# Mutational series of a minibinder against a DUF433 protein

The target was a bacterial DUF433 domain-containing protein, possibly a single domain of it.

Target sequence: MARHSLNLPKQLKQQAETWAQQQGVSLNQFILWAISEKMERLENQLDDPRFPHVAYQRGVAGQLTPKIRDTNIRVQTIVIAHRDWKLSHAQIAEDYDLTDIQVRDAWAFYQAHRDEIDAVITEEEILEQTRA

Starting binder sequence: LEELRKQLGLVQRLRKHADAAGAEIARLGEGASMNERQFFDETSVALQKQHVRYMALKAEYEAQ

All structures and binding changes were computational predictions, not laboratory measurements.

## 1. H17Y

For H17Y, the predicted effect on binding was unfavorable. In the parent sequence, H17 of binder helix 1 rested against target W85. The mutant could not be placed reliably on the target, suggesting that the larger tyrosine ring fitted poorly beside the tryptophan.

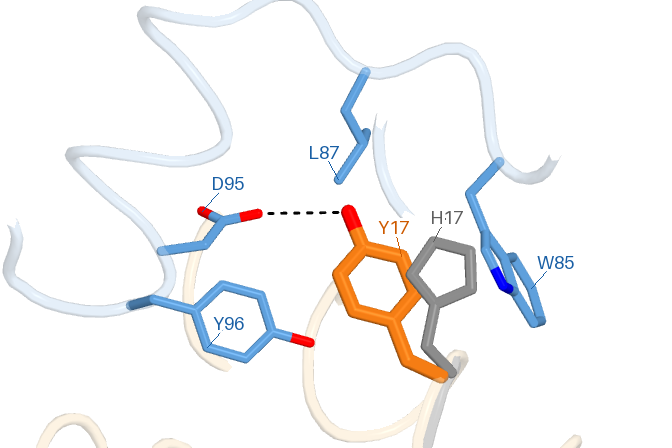
H17Y, with the old side chain in gray, the new one in orange, and target W85, L87, D95 and Y96 in blue. Throughout, dashed lines are the polar contacts of just the one model drawn; the text counts only contacts that most of the models share.

## 2. Q50I

With Q50I, the binder was predicted to grip the target more loosely than the parent sequence did. Q50, in binder helix 2, had hydrogen-bonded to the backbone of target E94. Isoleucine cannot make that side-chain bond, which may explain why no dependable complex emerged.

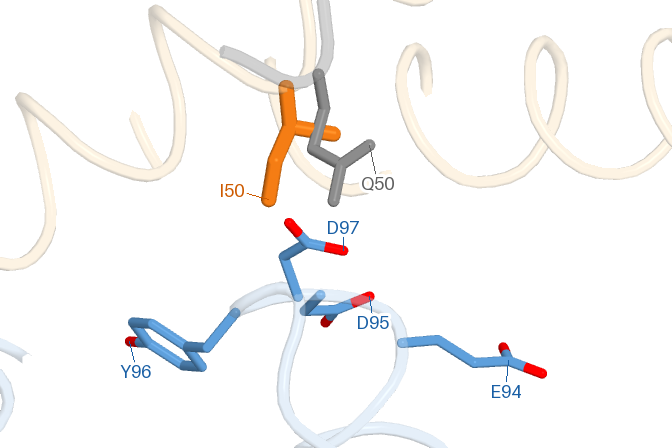
Q50I overlaid on the parent pose, with target E94, D95, Y96 and D97.

## 3. G31W+E42F

The target was expected to be held more weakly after G31W+E42F. The backbone of binder loop residue G31 had hydrogen-bonded to target R131, while E42 in helix 2 formed a salt bridge with target R74 and a hydrogen bond with T77. The mutant's placement was uncertain. Reduced loop flexibility, lost polar contacts or added bulk could each have contributed.

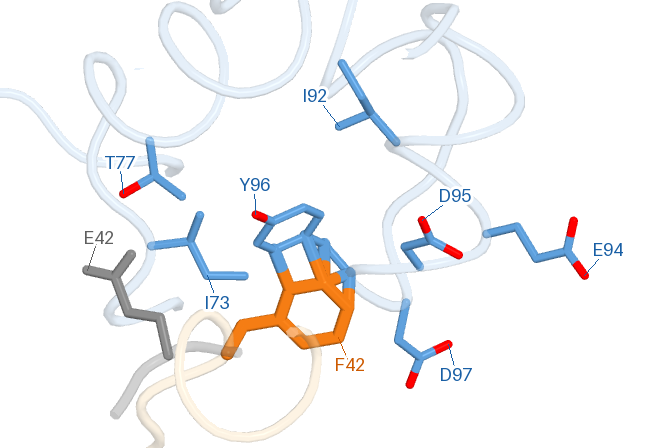
E42F with nearby target residues, including I73, T77 and Y96.

## 4. L10V+E42I

In models of the complex, L10V+E42I bound about as favorably as the parent sequence. Binder I42 exchanged glutamate's polar bonds for packing against target N72, I73 and Y96. In helix 1, V10 settled against target E94, which leucine had only grazed, and binder K6, L14 and L28 also gained packing. These gains may have offset the lost salt bridge. The pair was not carried forward.

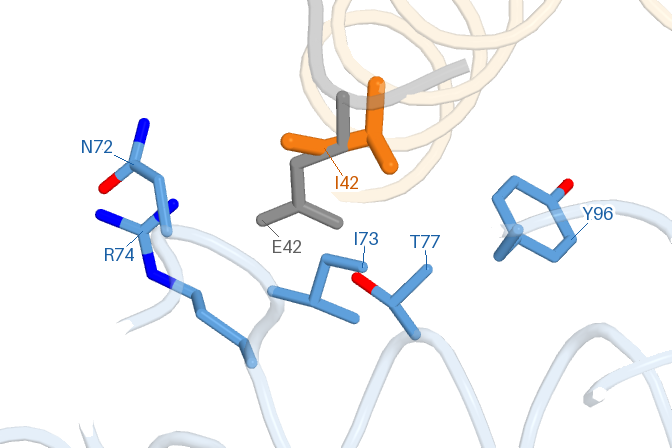
E42I with target N72, I73, R74, T77 and Y96.

## 5. E30M+F39R

The computed verdict on E30M+F39R was unfavorable. Binder loop residue E30 had only brushed target R131, whereas F39 in helix 2 lay against target T77, I80 and W85. No reliable arrangement was found for the mutant. A charge on that largely nonpolar patch was a plausible cause, although the mutations were not separated.

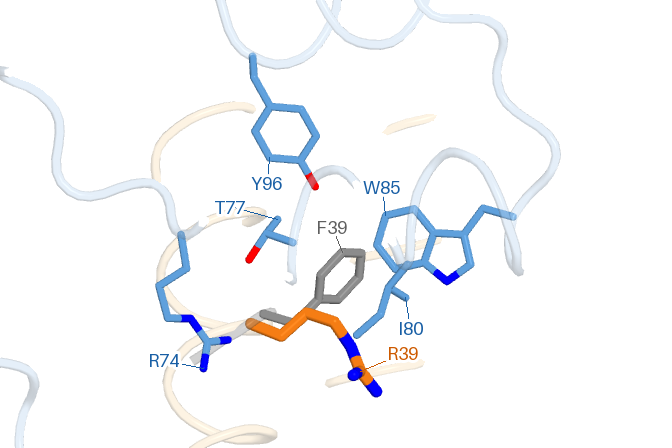
F39R with target R74, T77, I80, W85 and Y96.

## 6. A32V+E42L

Once A32V+E42L was introduced, the predicted grip loosened. Binder loop residue A32 had no persistent target contact, and leucine at position 42 could not reproduce the polar bonds to target R74 and T77. Since the mutant containing E42I had tolerated that loss, leucine's shape or valine's effect on the loop may have mattered. The complex was too uncertain to tell.

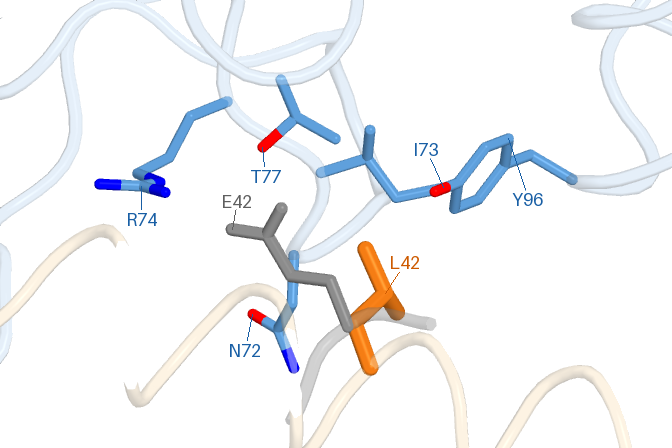
E42L overlaid on the parent pose, with target N72, I73, R74, T77 and Y96.

## 7. E24T+F39I

With E24T+F39I, the target was predicted to be held more tightly, and this mutant became the parent sequence. Binder I39 packed against target T77 and W85, where phenylalanine had also reached I80. Position 24 in helix 1 made no lasting target contact before or after. A compact hydrophobe may have fitted the patch better, or removing E24 may have eased repulsion from the acidic target surface. The contacts alone did not explain the gain.

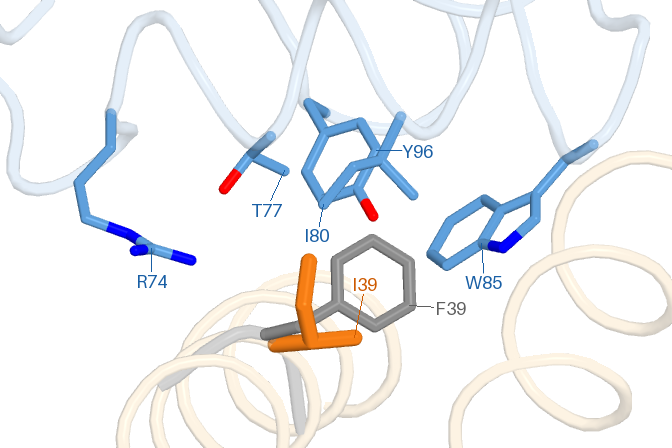
F39I with target R74, T77, I80, W85 and Y96.

## 8. L10R

In the modelled complex, L10R bound more favorably than the parent sequence, and it was carried forward. Binder R10 retained leucine's packing against target E94 and added a salt bridge to it, while binder R13 gained packing against target D95. Salt bridges from binder K6 to target E94 and from binder K49 to target D97 disappeared. A well-placed arginine beside this acidic stretch apparently outweighed those losses.

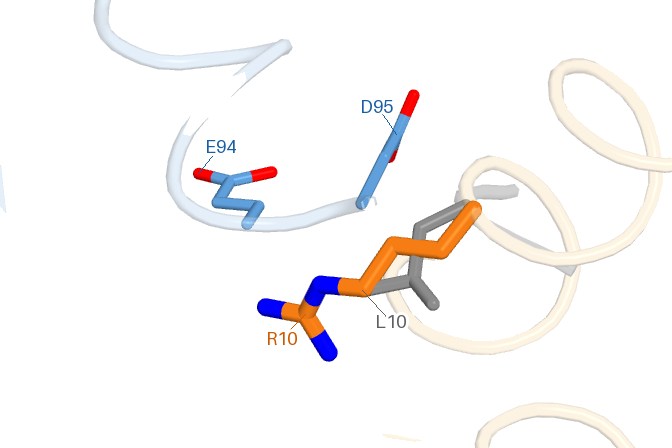
L10R with target E94 and D95.

## 9. M34V+E42Y

For M34V+E42Y, the prediction was strongly unfavorable. In binder helix 2, M34 had leaned on target V60, and E42 had contacted target I73 while bonding to R74 and T77. The mutant had no well-defined binding position. As with E42F, an aromatic ring may have been too bulky, though shortening residue 34 could also have hurt.

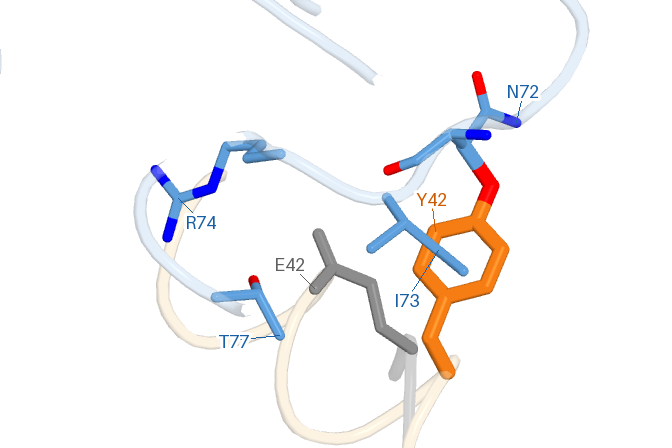
E42Y with target N72, I73, R74 and T77.

## 10. R13L

After R13L, the binder was expected to grip far more loosely than the parent sequence. R13 in binder helix 1 had packed against target Q91 and D95 and formed salt bridges with E94 and D95. The mutant could not be positioned with confidence, probably because a short, neutral side chain offered those carboxylates no partner.

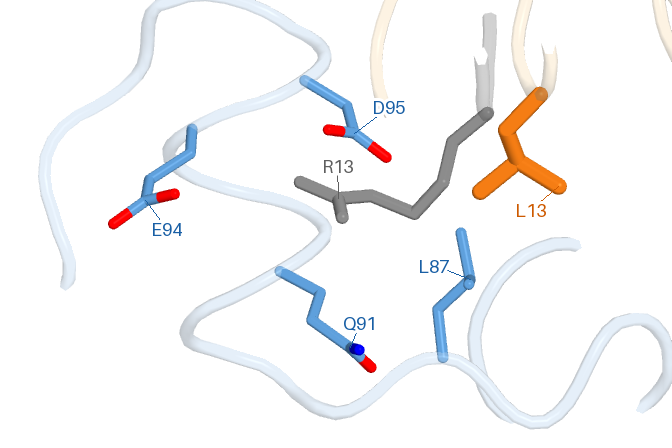
R13L with target L87, Q91, E94 and D95.

## 11. N35E

N35E left the target held far more weakly in the prediction. N35, near the start of binder helix 2, had hydrogen-bonded to target R74 and made a backbone hydrogen bond with target E124. No trustworthy complex was obtained. Glutamate's extra length and its negative charge near E124 may have outweighed any attraction to R74.

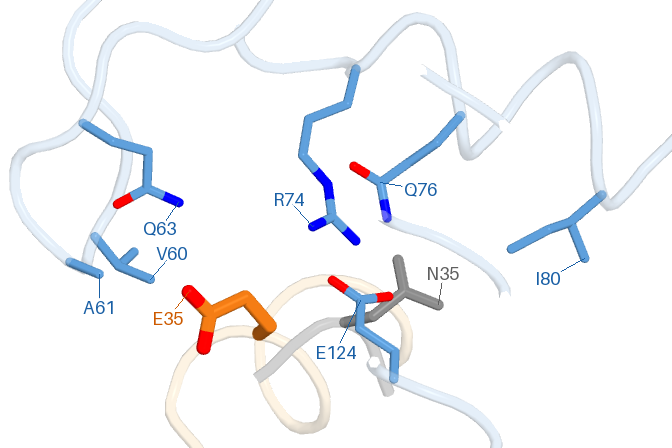
N35E with nearby target residues, including R74, Q76 and E124.

## 12. L14M+E36H

When modelled with the target, L14M+E36H bound far less favorably than the parent sequence. In binder helix 2, H36 replaced a negative charge near target E128, hydrogen-bonded to that residue and packed against it and L127. In helix 1, however, M14 kept leucine's contact with target D95 but lost Y96, and binder R13 lost its salt bridge to target E94 and its packing against D95. Disruption along helix 1 may have outweighed the new contacts, but neither mutation was tested alone.

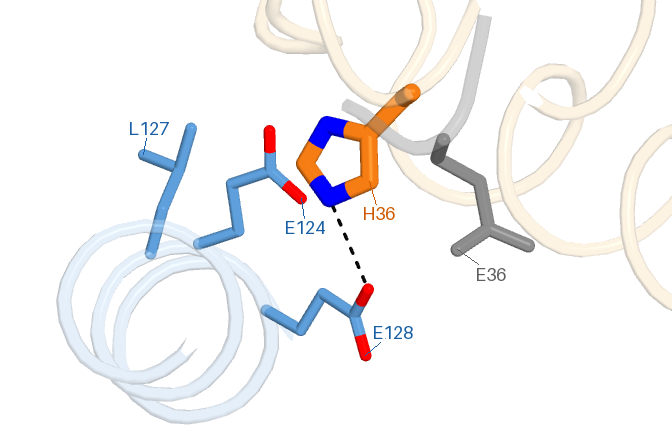
E36H with target E124, L127 and E128.

## 13. T43F

The computed effect of T43F on binding was strongly unfavorable. T43 in binder helix 2 had hydrogen-bonded to target Y96. Phenylalanine removed the hydroxyl and added a large ring, probably crowding the site, and the mutant's position on the target was unresolved.

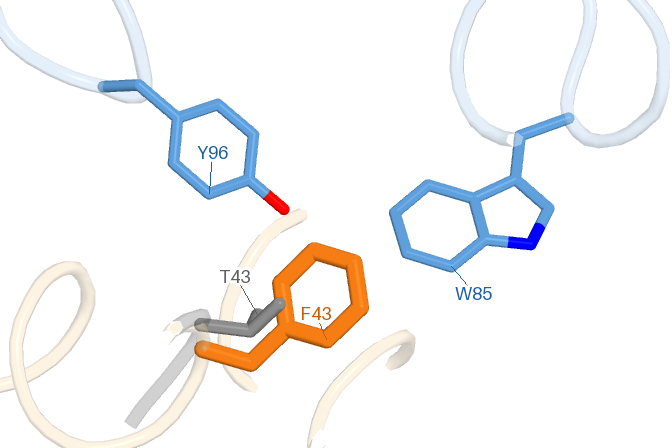
T43F overlaid on the parent pose, with target W85 and Y96.

## 14. L28H+E30Y

With L28H+E30Y in place, the predicted grip was looser than that of the parent sequence. L28 in binder helix 1 had packed against target E128 and A132, whereas histidine kept only E128. In the loop, Y30 lost glutamate's marginal contact with target R131. Reduced packing at the target's C-terminal end was a possible explanation.

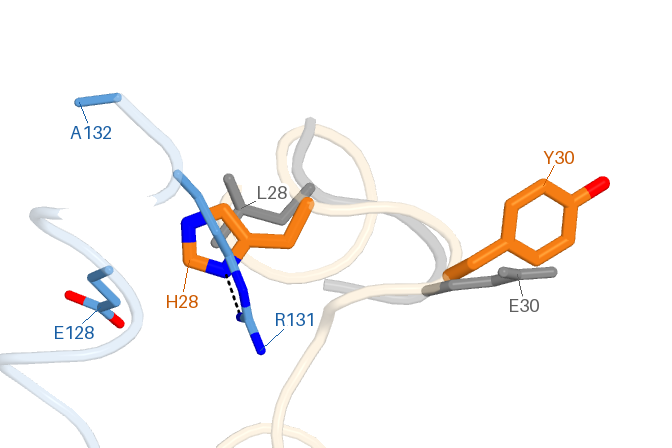
L28H+E30Y with target E128, R131 and A132.

## 15. R13H+L14F

The target was expected to be held far more weakly following R13H+L14F. Binder R13 had paired with target E94 and D95, and binder L14 had rested on target D95 and Y96. No convincing binding arrangement remained. Histidine, shorter and mostly neutral, probably could not replace the salt bridges, and phenylalanine may have fitted poorly in leucine's place.

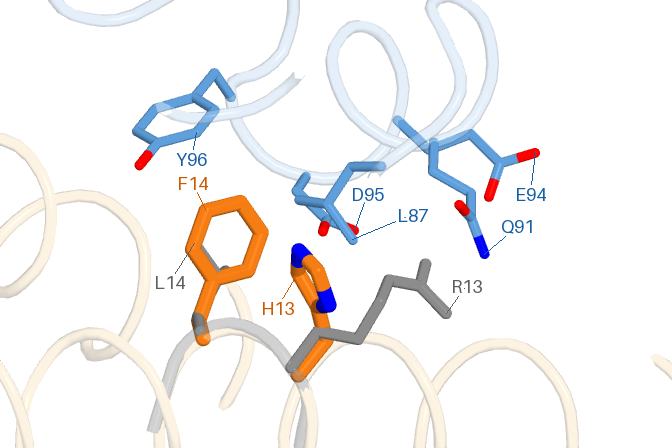
R13H+L14F overlaid on the parent pose, with target L87, Q91, E94, D95 and Y96.

## 16. H17R

In the computed complex, H17R bound far less favorably than the parent sequence. Like histidine, binder R17 lay against target W85. Binder R13 lost packing against target D95, but binder K49 regained its salt bridge with target D97, and binder E42 bonded to the backbone of target R74. These contacts did not explain so large a decline. Together with H17Y, the result suggested a preference for a compact ring here.

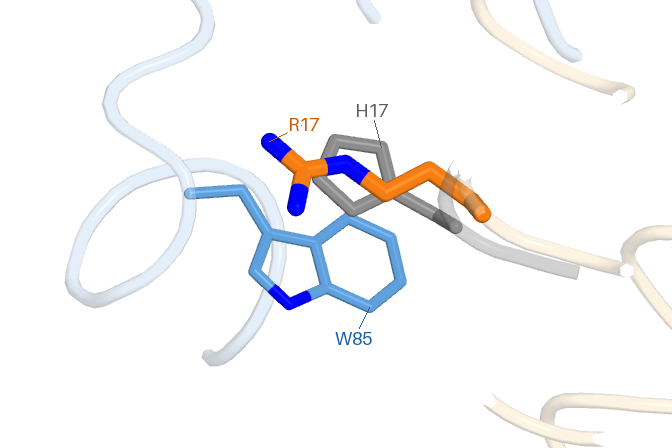
H17R with target W85.

## 17. E36T+Q38E

For E36T+Q38E, the predicted verdict was favorable, and both mutations entered the parent sequence. Binder T36 hydrogen-bonded to target E128, replacing a close approach of like charges. Also in helix 2, E38 turned glutamine's hydrogen bond with target R74 into a salt bridge, hydrogen-bonded to target Q63 and packed against V60. Binder E42 gained a bond to the backbone of target R74, while binder L28 lost contact with target A132. Better charge matching probably helped, although the contribution of each mutation was unknown.

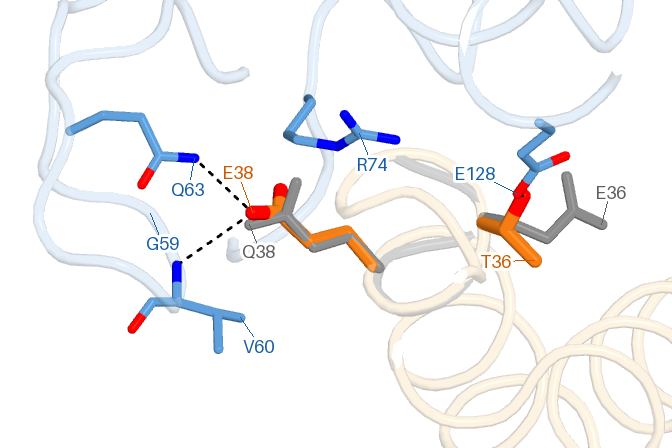
E36T+Q38E with target G59, V60, Q63, R74 and E128.

## 18. I39K

Once I39K was made, the binder was predicted to grip far more loosely. In the parent sequence, I39 now packed against target I80 and W85. Lysine retained only W85, and binder Q50 lost a hydrogen bond to target D97, although binder N35 gained a backbone bond to target R74. As in the mutant containing F39R, a charge appeared poorly suited to this nonpolar patch.

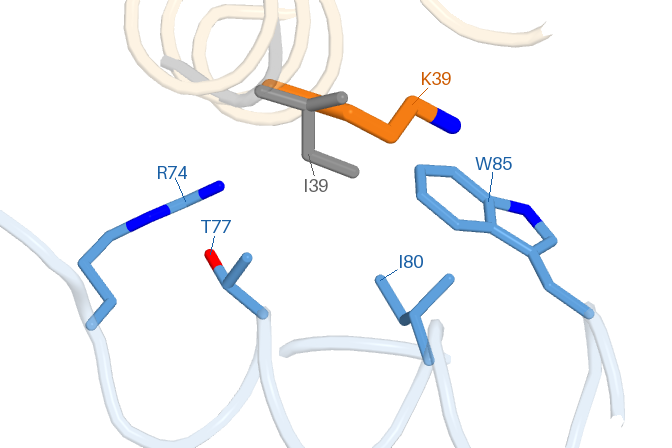
I39K with target R74, T77, I80 and W85.

## 19. E30W+A46M

With E30W+A46M, the computed hold on the target weakened. Binder W30, like glutamate, only skimmed target R131. In helix 2, M46 kept alanine's contact with target Y96 and extended to D97, while the hydrogen bond from binder Q50 to D97 disappeared. Methionine may have displaced that bond, though a cost from W30 could not be excluded.

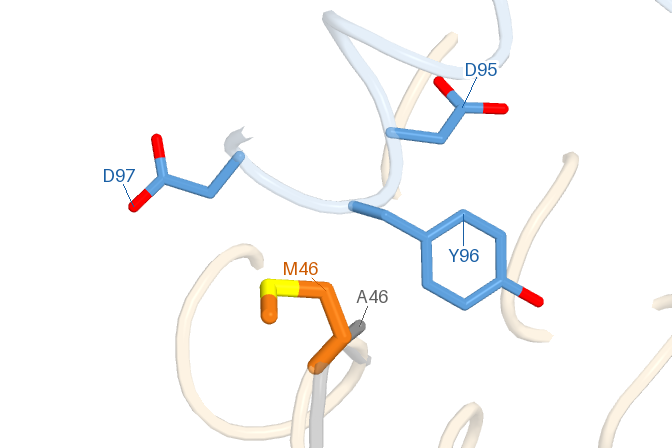
A46M with target D95, Y96 and D97.

## Final design and target preferences

The highest-ranked design was mutant 17, which carried L10R+E24T+E36T+Q38E+F39I relative to the start. It was predicted to bind far better than the starting design, with a confidently modelled interface.

Final binder sequence: LEELRKQLGRVQRLRKHADAAGATIARLGEGASMNTREIFDETSVALQKQHVRYMALKAEYEAQ

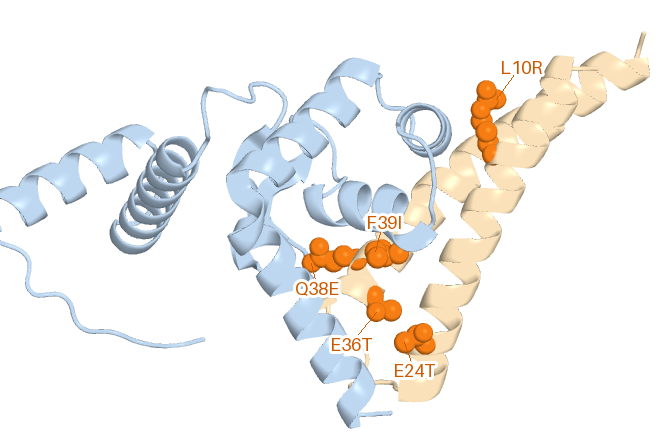
The final complex, with the target in pale blue, the binder in pale orange and side chains that differ from the start as orange spheres.

The predictions favored matching the target's charges patch by patch. Binder arginines at 10, 13 and 53 paired with target E94, D95 and D97, respectively, while glutamates at 38 and 42 engaged target R74. Near target E124 and E128, the favored binder residues were small, neutral and polar: S33, N35 and T36. Further hydrogen bonds ran from binder G31 to target R131, from T43 to target Y96, and from Q50 to target D97 and the backbone of E94 and D95.

For packing, the predictions favored side chains of modest size: isoleucine at 39 against target I80 and W85, histidine at 17 against W85, leucine at 14 and alanine at 46 against Y96, and leucine at 28 against E128.

They disfavored positive charge at binder position 39, glutamate at 35, larger residues at 17 and 43, and loss of R13 or Q50. Aromatic residues at 42 and replacements at 14, 28 and 46 also fared poorly, although that evidence came only from paired mutations. Added contacts did not by themselves ensure better predicted binding when existing polar bonds were lost.